Biochemist: The target is a bacterial nucleotidyltransferase domain-containing protein.

Target sequence: MTFQEIKELSVKIIHEEFAAAGISIKQIILFGSQSRGDAGPDSDWDFLVCVKDELSFPDKAIISAKIQTLLAEKLISADVIIKSEAKLNEERDNVGFITYYALKDGIAV

Starting 87-residue minibinder: QRPLTPEEVIRDLLKFYLGGGQKAAVRLQKRLIKSGMSKAKTRELIEAAQQADFELRMRYPGSPALKKMAEKKAKEVLELYKRLQAQ

Structure prediction before any mutation:
Amino acid sequence: MTFQEIKELSVKIIHEEFAAAGISIKQIILFGSQSRGDAGPDSDWDFLVCVKDELSFPDKAIISAKIQTLLAEKLISADVIIKSEAKLNEERDNVGFITYYALKDGIAV
Amino acid sequence: QRPLTPEEVIRDLLKFYLGGGQKAAVRLQKRLIKSGMSKAKTRELIEAAQQADFELRMRYPGSPALKKMAEKKAKEVLELYKRLQAQ
Repeated sequence: MTFQEIKELSVKIIHEEFAAAGISIKQIILFGSQSRGDAGPDSDWDFLVCVKDELSFPDKAIISAKIQTLLAEKLISADVIIKSEAKLNEERDNVGFITYYALKDGIAV
Repeated sequence: QRPLTPEEVIRDLLKFYLGGGQKAAVRLQKRLIKSGMSKAKTRELIEAAQQADFELRMRYPGSPALKKMAEKKAKEVLELYKRLQAQ
């Protein structure tokens, strides 16, 4: 699969699983090496999914594990990270959080 | 084509949990399918392994306990593997 095909399939699966869980997505950000164009053959896909309201720990575990499993079936190595709008705003200027790098270098998808 | 041994499953799970990331999870999924495990059983196992990874990353980031907890989680997922293979 091409870069564009992997991106589109991953975004489709993310939307489908969040919809099945009844959770609205505010934004999906592709970040990391795939967004910067410096990915190697072993590079993961990194997706940050912004949601309106913070999800519980169990709900985040279930939905991220499901999506990552479905992507693994397609041989797509991906991390799916979920952040509420409040968490994004809290973390956006702090280099100690993934949010900083996702907002600096990421691409809305 | 033969089933993965318990030792092979543990080794691959620990690679996933202790630095291999999602690439190691994809490799394990591929090896399970190639070993003859059904798609449905593989999905169930990998989903459990992924939930364990989430818990390890959220509860023990940078912790000296991470390795011991990863071994505990890997043994729990191995027990699921054994149950699935007995079906």

Where does the binder sit?

Structural biologist: Its second and third helices cover the target's helical stretch from F57 to E73, the loop residues D42 to D44 and L75 to S77, and the strand at A78 and D79. All structures and outcomes here are computed, not measured.

Biochemist: Each substitution goes into the binder's best design so far, the incumbent. Does F54M reduce predicted affinity?

Structural biologist: Yes, sharply. F54, on helix 3, rests against the target's F57, K60 and A61. Methionine shifts to A61, S64 and A65, and the binder's R59 also loses target F57. A flexible chain probably cannot replace the broad ring.

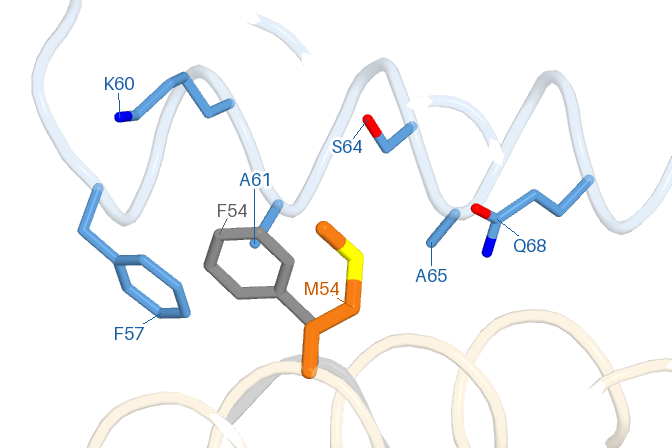
F54M beside target F57, K60, A61, S64 and A65, with the old side chain gray, the new orange and target residues blue. In every panel, a dashed line is a polar contact in that particular model; the discussion ignores those that don't recur across predictions.

Biochemist: Is the R43Q mutant better, worse or tied?

Structural biologist: Far worse, by prediction. R43, on helix 3, touches target L70 and forms a salt bridge with E73. Neutral glutamine keeps no stable contact and the binder docks differently, suggesting that the charge pair helps position it.

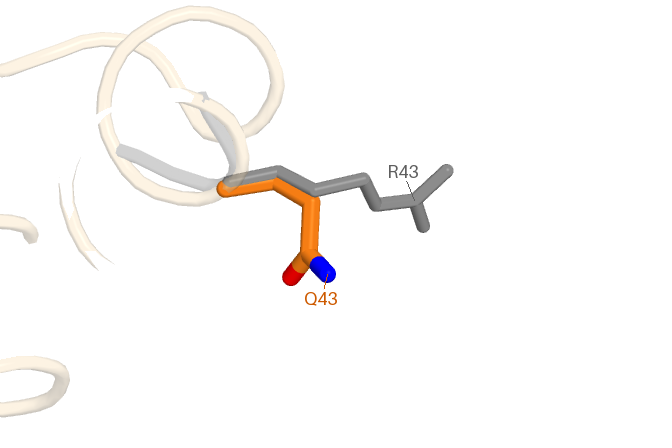
R43Q, with the old binder overlaid on the new pose and no target residue near enough to draw.

Biochemist: Imagine changing only R59K. How would affinity compare?

Structural biologist: It is predicted to be much lower. R59, on helix 3, lies against target F57. Lysine keeps the charge but lacks the flat guanidinium group, which may matter beside a ring. The mutant has no reliable pose to check that against.

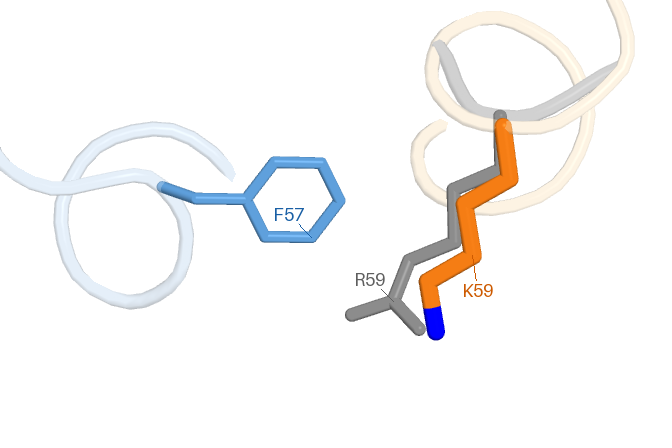
R59K overlaid on the earlier design's pose, beside target F57.

Biochemist: Is F54L an upgrade?

Structural biologist: No, a predicted downgrade, though milder than methionine. Leucine likewise trades target F57 and K60 for S64 and A65. The binder's R59 loses target F57, and its Q22 loses Q68. Hydrophobicity alone seems insufficient here.

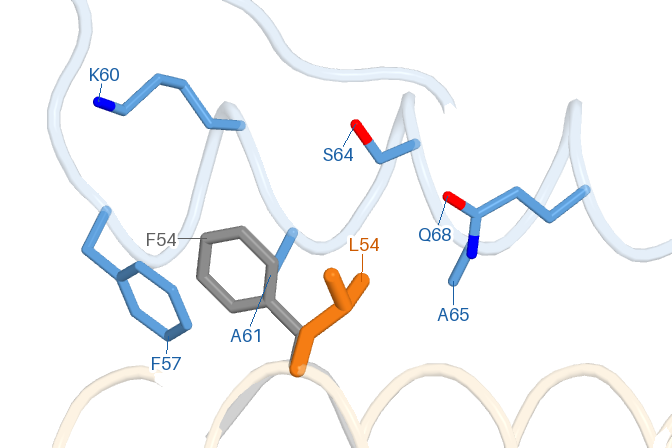
F54L among target F57, K60, A61, S64 and A65.

Biochemist: Does E47T outperform the incumbent?

Structural biologist: No, it underperforms badly in the predictions. E47, on helix 3, leans on target K66. Threonine hydrogen-bonds to T69 instead, while the binder's Q22 loses target Q68. The new bond apparently cannot make up for the shorter reach.

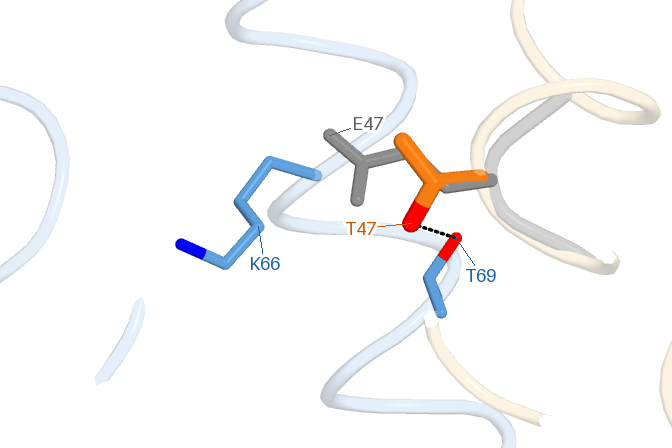
E47T with target K66 and T69.

Biochemist: Would E47H give the target a stronger partner?

Structural biologist: A much weaker one is predicted. The contact with target K66 disappears, histidine finds no lasting replacement, and the pose changes. Its short, polar ring may suit this spot poorly.

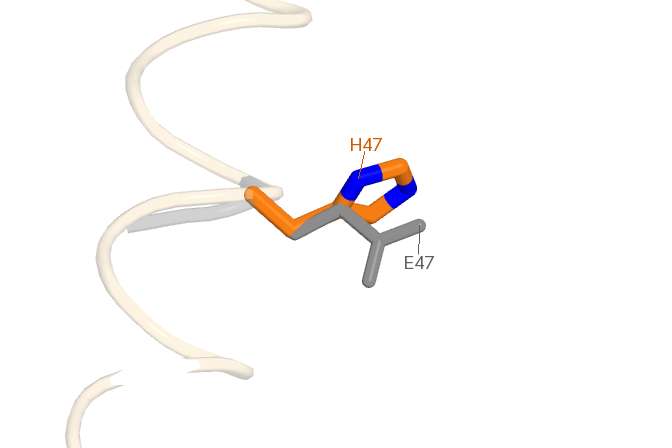
E47H, with the old binder overlaid on the new pose and no target residue within drawing range.

Biochemist: Does R59H lower affinity?

Structural biologist: Yes, predicted affinity falls steeply. Histidine touches target F57 just as arginine does, so the contacts don't explain the loss. Taken with lysine, it suggests that neither charge nor a flat group alone replaces arginine.

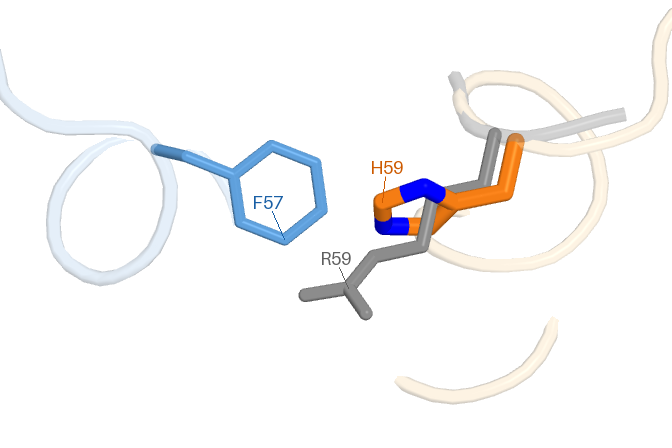
R59H next to target F57.

Biochemist: How would you tag R57H?

Structural biologist: Much worse, as modelled. The binder's R57, on helix 3, forms a salt bridge with target D79. Histidine, shorter and mostly neutral, holds no steady contact, and the binder settles differently. Reach and charge probably both count.

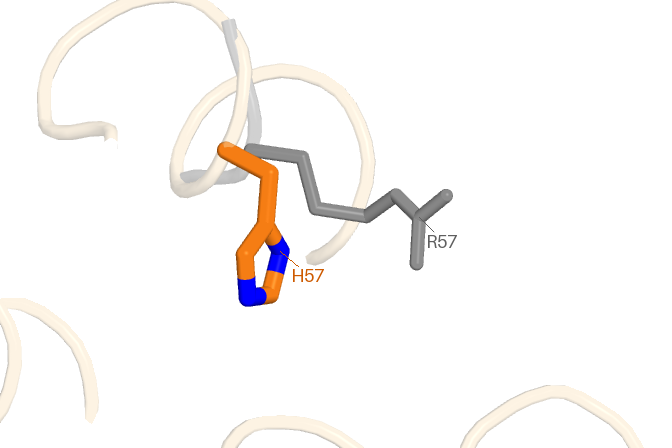
R57H, with the old binder overlaid on the new pose and no target residue close enough to show.

Biochemist: And affinity with only R43P?

Structural biologist: Expected to be far lower. No trustworthy pose emerges to replace the one where arginine meets target L70 and E73. Proline removes the charge, as glutamine does, and may also distort helix 3.

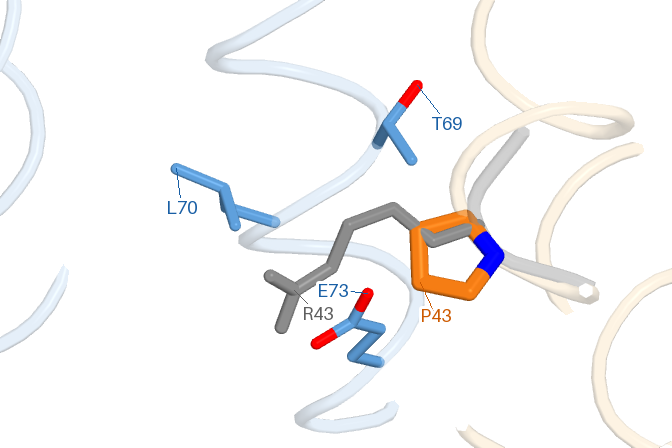
R43P overlaid on the earlier design's pose, near target T69, L70 and E73.

Biochemist: Is Q22T a step up?

Structural biologist: No, a large predicted step down. Q22, on helix 2, nestles among target Q68, S77, A78 and D79. Threonine is probably too short to span them, but the mutant's placement is too uncertain to tell.

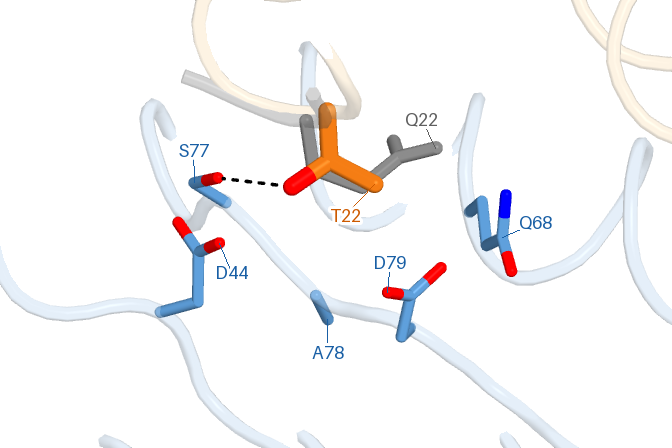
Q22T with target Q68, S77, A78 and D79.

Biochemist: Is it fair to say F54I beats the incumbent?

Structural biologist: No, it is predicted to fall far behind. The pose changes, with isoleucine on target A61 and I62. All the replacements for F54 lose target F57 and K60, which points to a need for the aromatic ring.

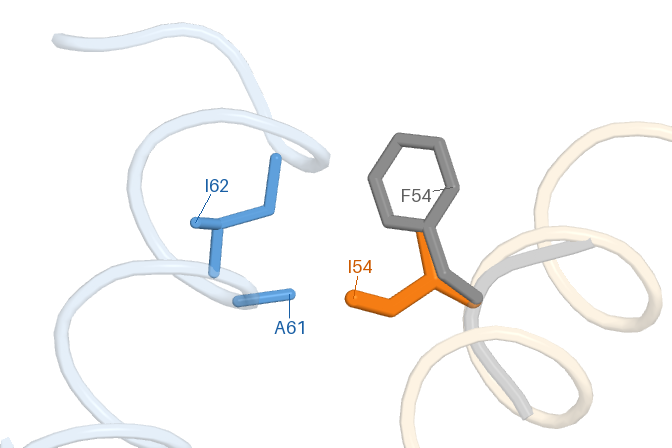
F54I beside target A61 and I62, with the old binder overlaid on the new pose.

Biochemist: Does Q29H make a stronger partner?

Structural biologist: Yes, a stronger one by prediction, and it becomes the incumbent. Q29, on helix 2, touches target E73; histidine keeps that and adds A72. The binder's K39 also gains target E73, and its Q51 gains I62. The ring may cover this end of the target helix more snugly.

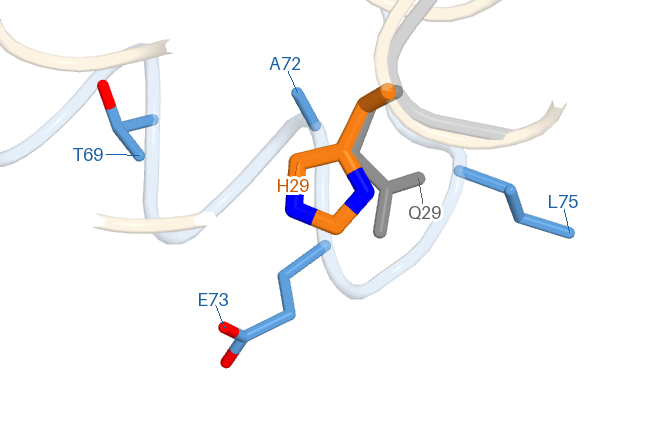
Q29H near target A72 and E73.

Biochemist: On that background, does E47L reduce affinity?

Structural biologist: No, it raises predicted affinity, so it is carried forward with Q29H. Here glutamate touches target K66 and T69, with a backbone-mediated hydrogen bond to T69. Leucine lies on A65 and K66 instead. The binder's R43 trades packing on target L70 for E73, and the recent K39 and Q51 contacts go. Target A65 and the hydrocarbon stem of K66 plausibly welcome more nonpolar surface than threonine or histidine offers.

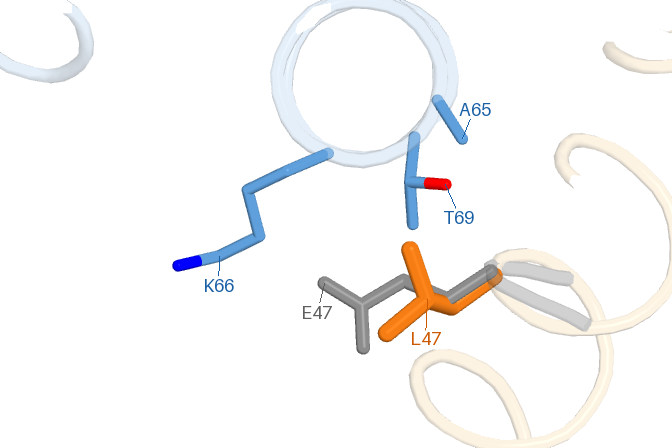
E47L with target A65, K66 and T69.

Biochemist: Better, worse or tied for K23Y?

Structural biologist: Predicted to be far worse. K23, on helix 2, packs against target D42 and hydrogen-bonds to its backbone, with a backbone-mediated bond to S77 too. Tyrosine keeps the packing and the S77 bond but swaps the D42 bond for a backbone-mediated one to D44. The binder's E55 also loses target F57. This acidic loop likely prefers a positive charge.

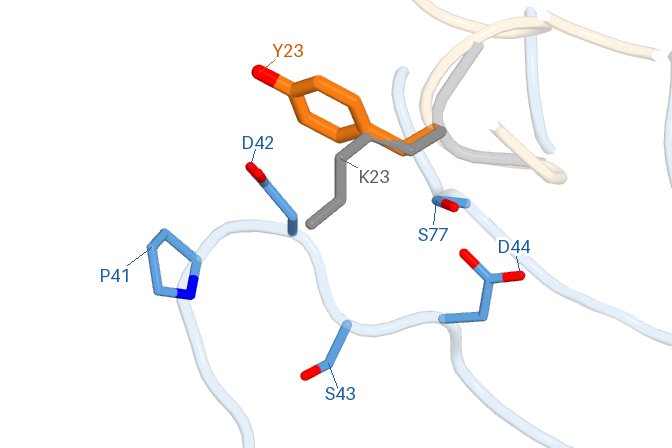
K23Y against target D42, D44 and S77.

Biochemist: How would affinity compare with K23T instead?

Structural biologist: Much lower in the model. Threonine hydrogen-bonds to target D44 but gives up D42 and S77, and the binder's R43 stops packing on target E73. Large or small, a neutral residue seems a poor substitute for lysine.

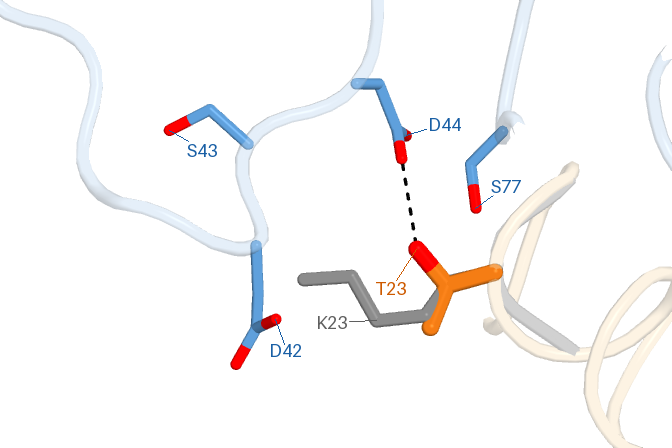
K23T with target D42, D44 and S77.

Biochemist: Is L47Y an upgrade?

Structural biologist: It is a predicted sideways move, so leucine stays. Tyrosine retains target A65 and K66 and adds T69, without evident benefit. Covering A65 and K66 with nonpolar surface may be what matters.

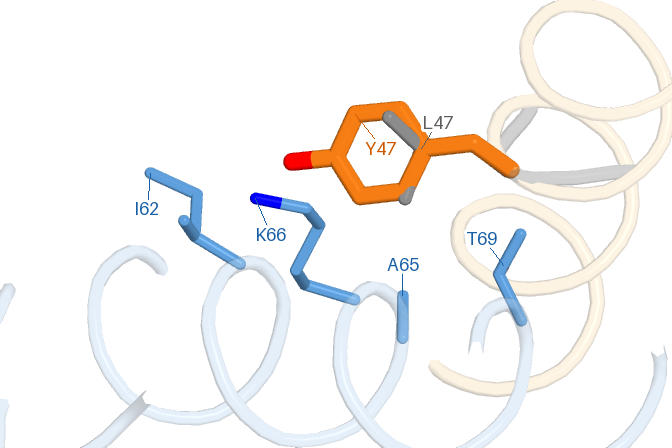
L47Y over target A65, K66 and T69.

Biochemist: Does V26L outperform the incumbent?

Structural biologist: No, it is computed to do far worse. Valine and leucine both touch target A72, L75 and S77 from helix 2, but the binder's R43 loses its packing on target E73. The extra bulk may nudge the binder outward, though the contacts don't establish that.

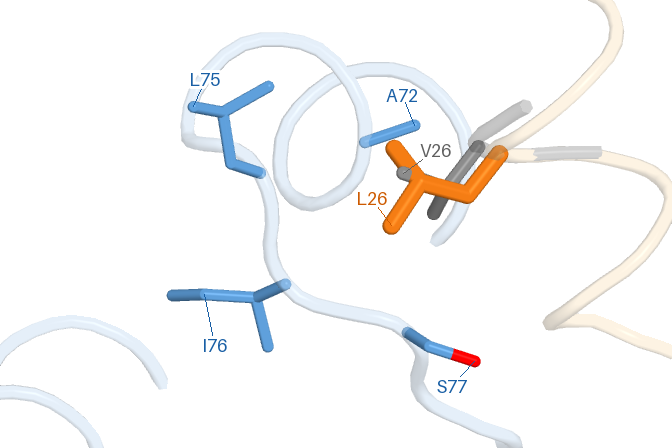
V26L among target A72, L75 and S77.

Biochemist: Which design is best overall?

Structural biologist: Q29H+E47L, predicted to bind far better than the start, with a confidently modelled interface.

Final sequence: QRPLTPEEVIRDLLKFYLGGGQKAAVRLHKRLIKSGMSKAKTRELILAAQQADFELRMRYPGSPALKKMAEKKAKEVLELYKRLQAQ

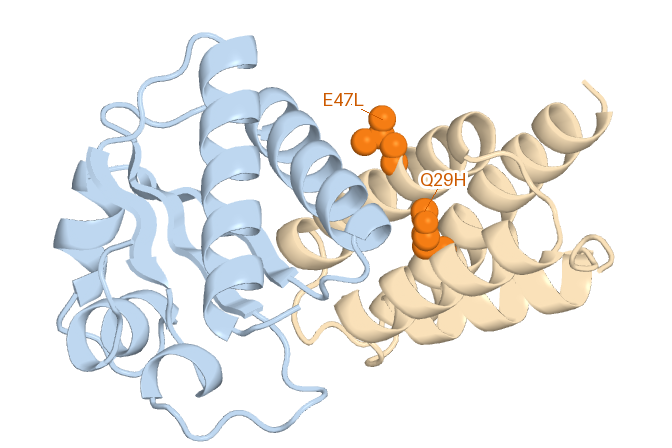
The final complex, target pale blue and binder pale orange, with the Q29H and E47L side chains as orange spheres.

Biochemist: So what does this target want from a binder?

Structural biologist: On helix 2, the predictions favor Q22 against the target's Q68 and S77 to D79, positive K23 at its acidic D42 loop, compact V26 between its A72 and L75, and H29 by its E73. On helix 3, they favor R43 paired with target E73, leucine or tyrosine at 47 over target A65 and K66, and aromatic F54 plus R59 around target F57. The binder's R57 also looks worth keeping, although its salt bridge to target D79 is absent from the final model.

They disfavor replacing those arginines or K23, shortening Q22, enlarging V26, putting aliphatic chains at binder position 54, or using threonine or histidine at 47. Even conservative substitutions can be costly, and an added hydrogen bond or contact does not ensure better predicted binding.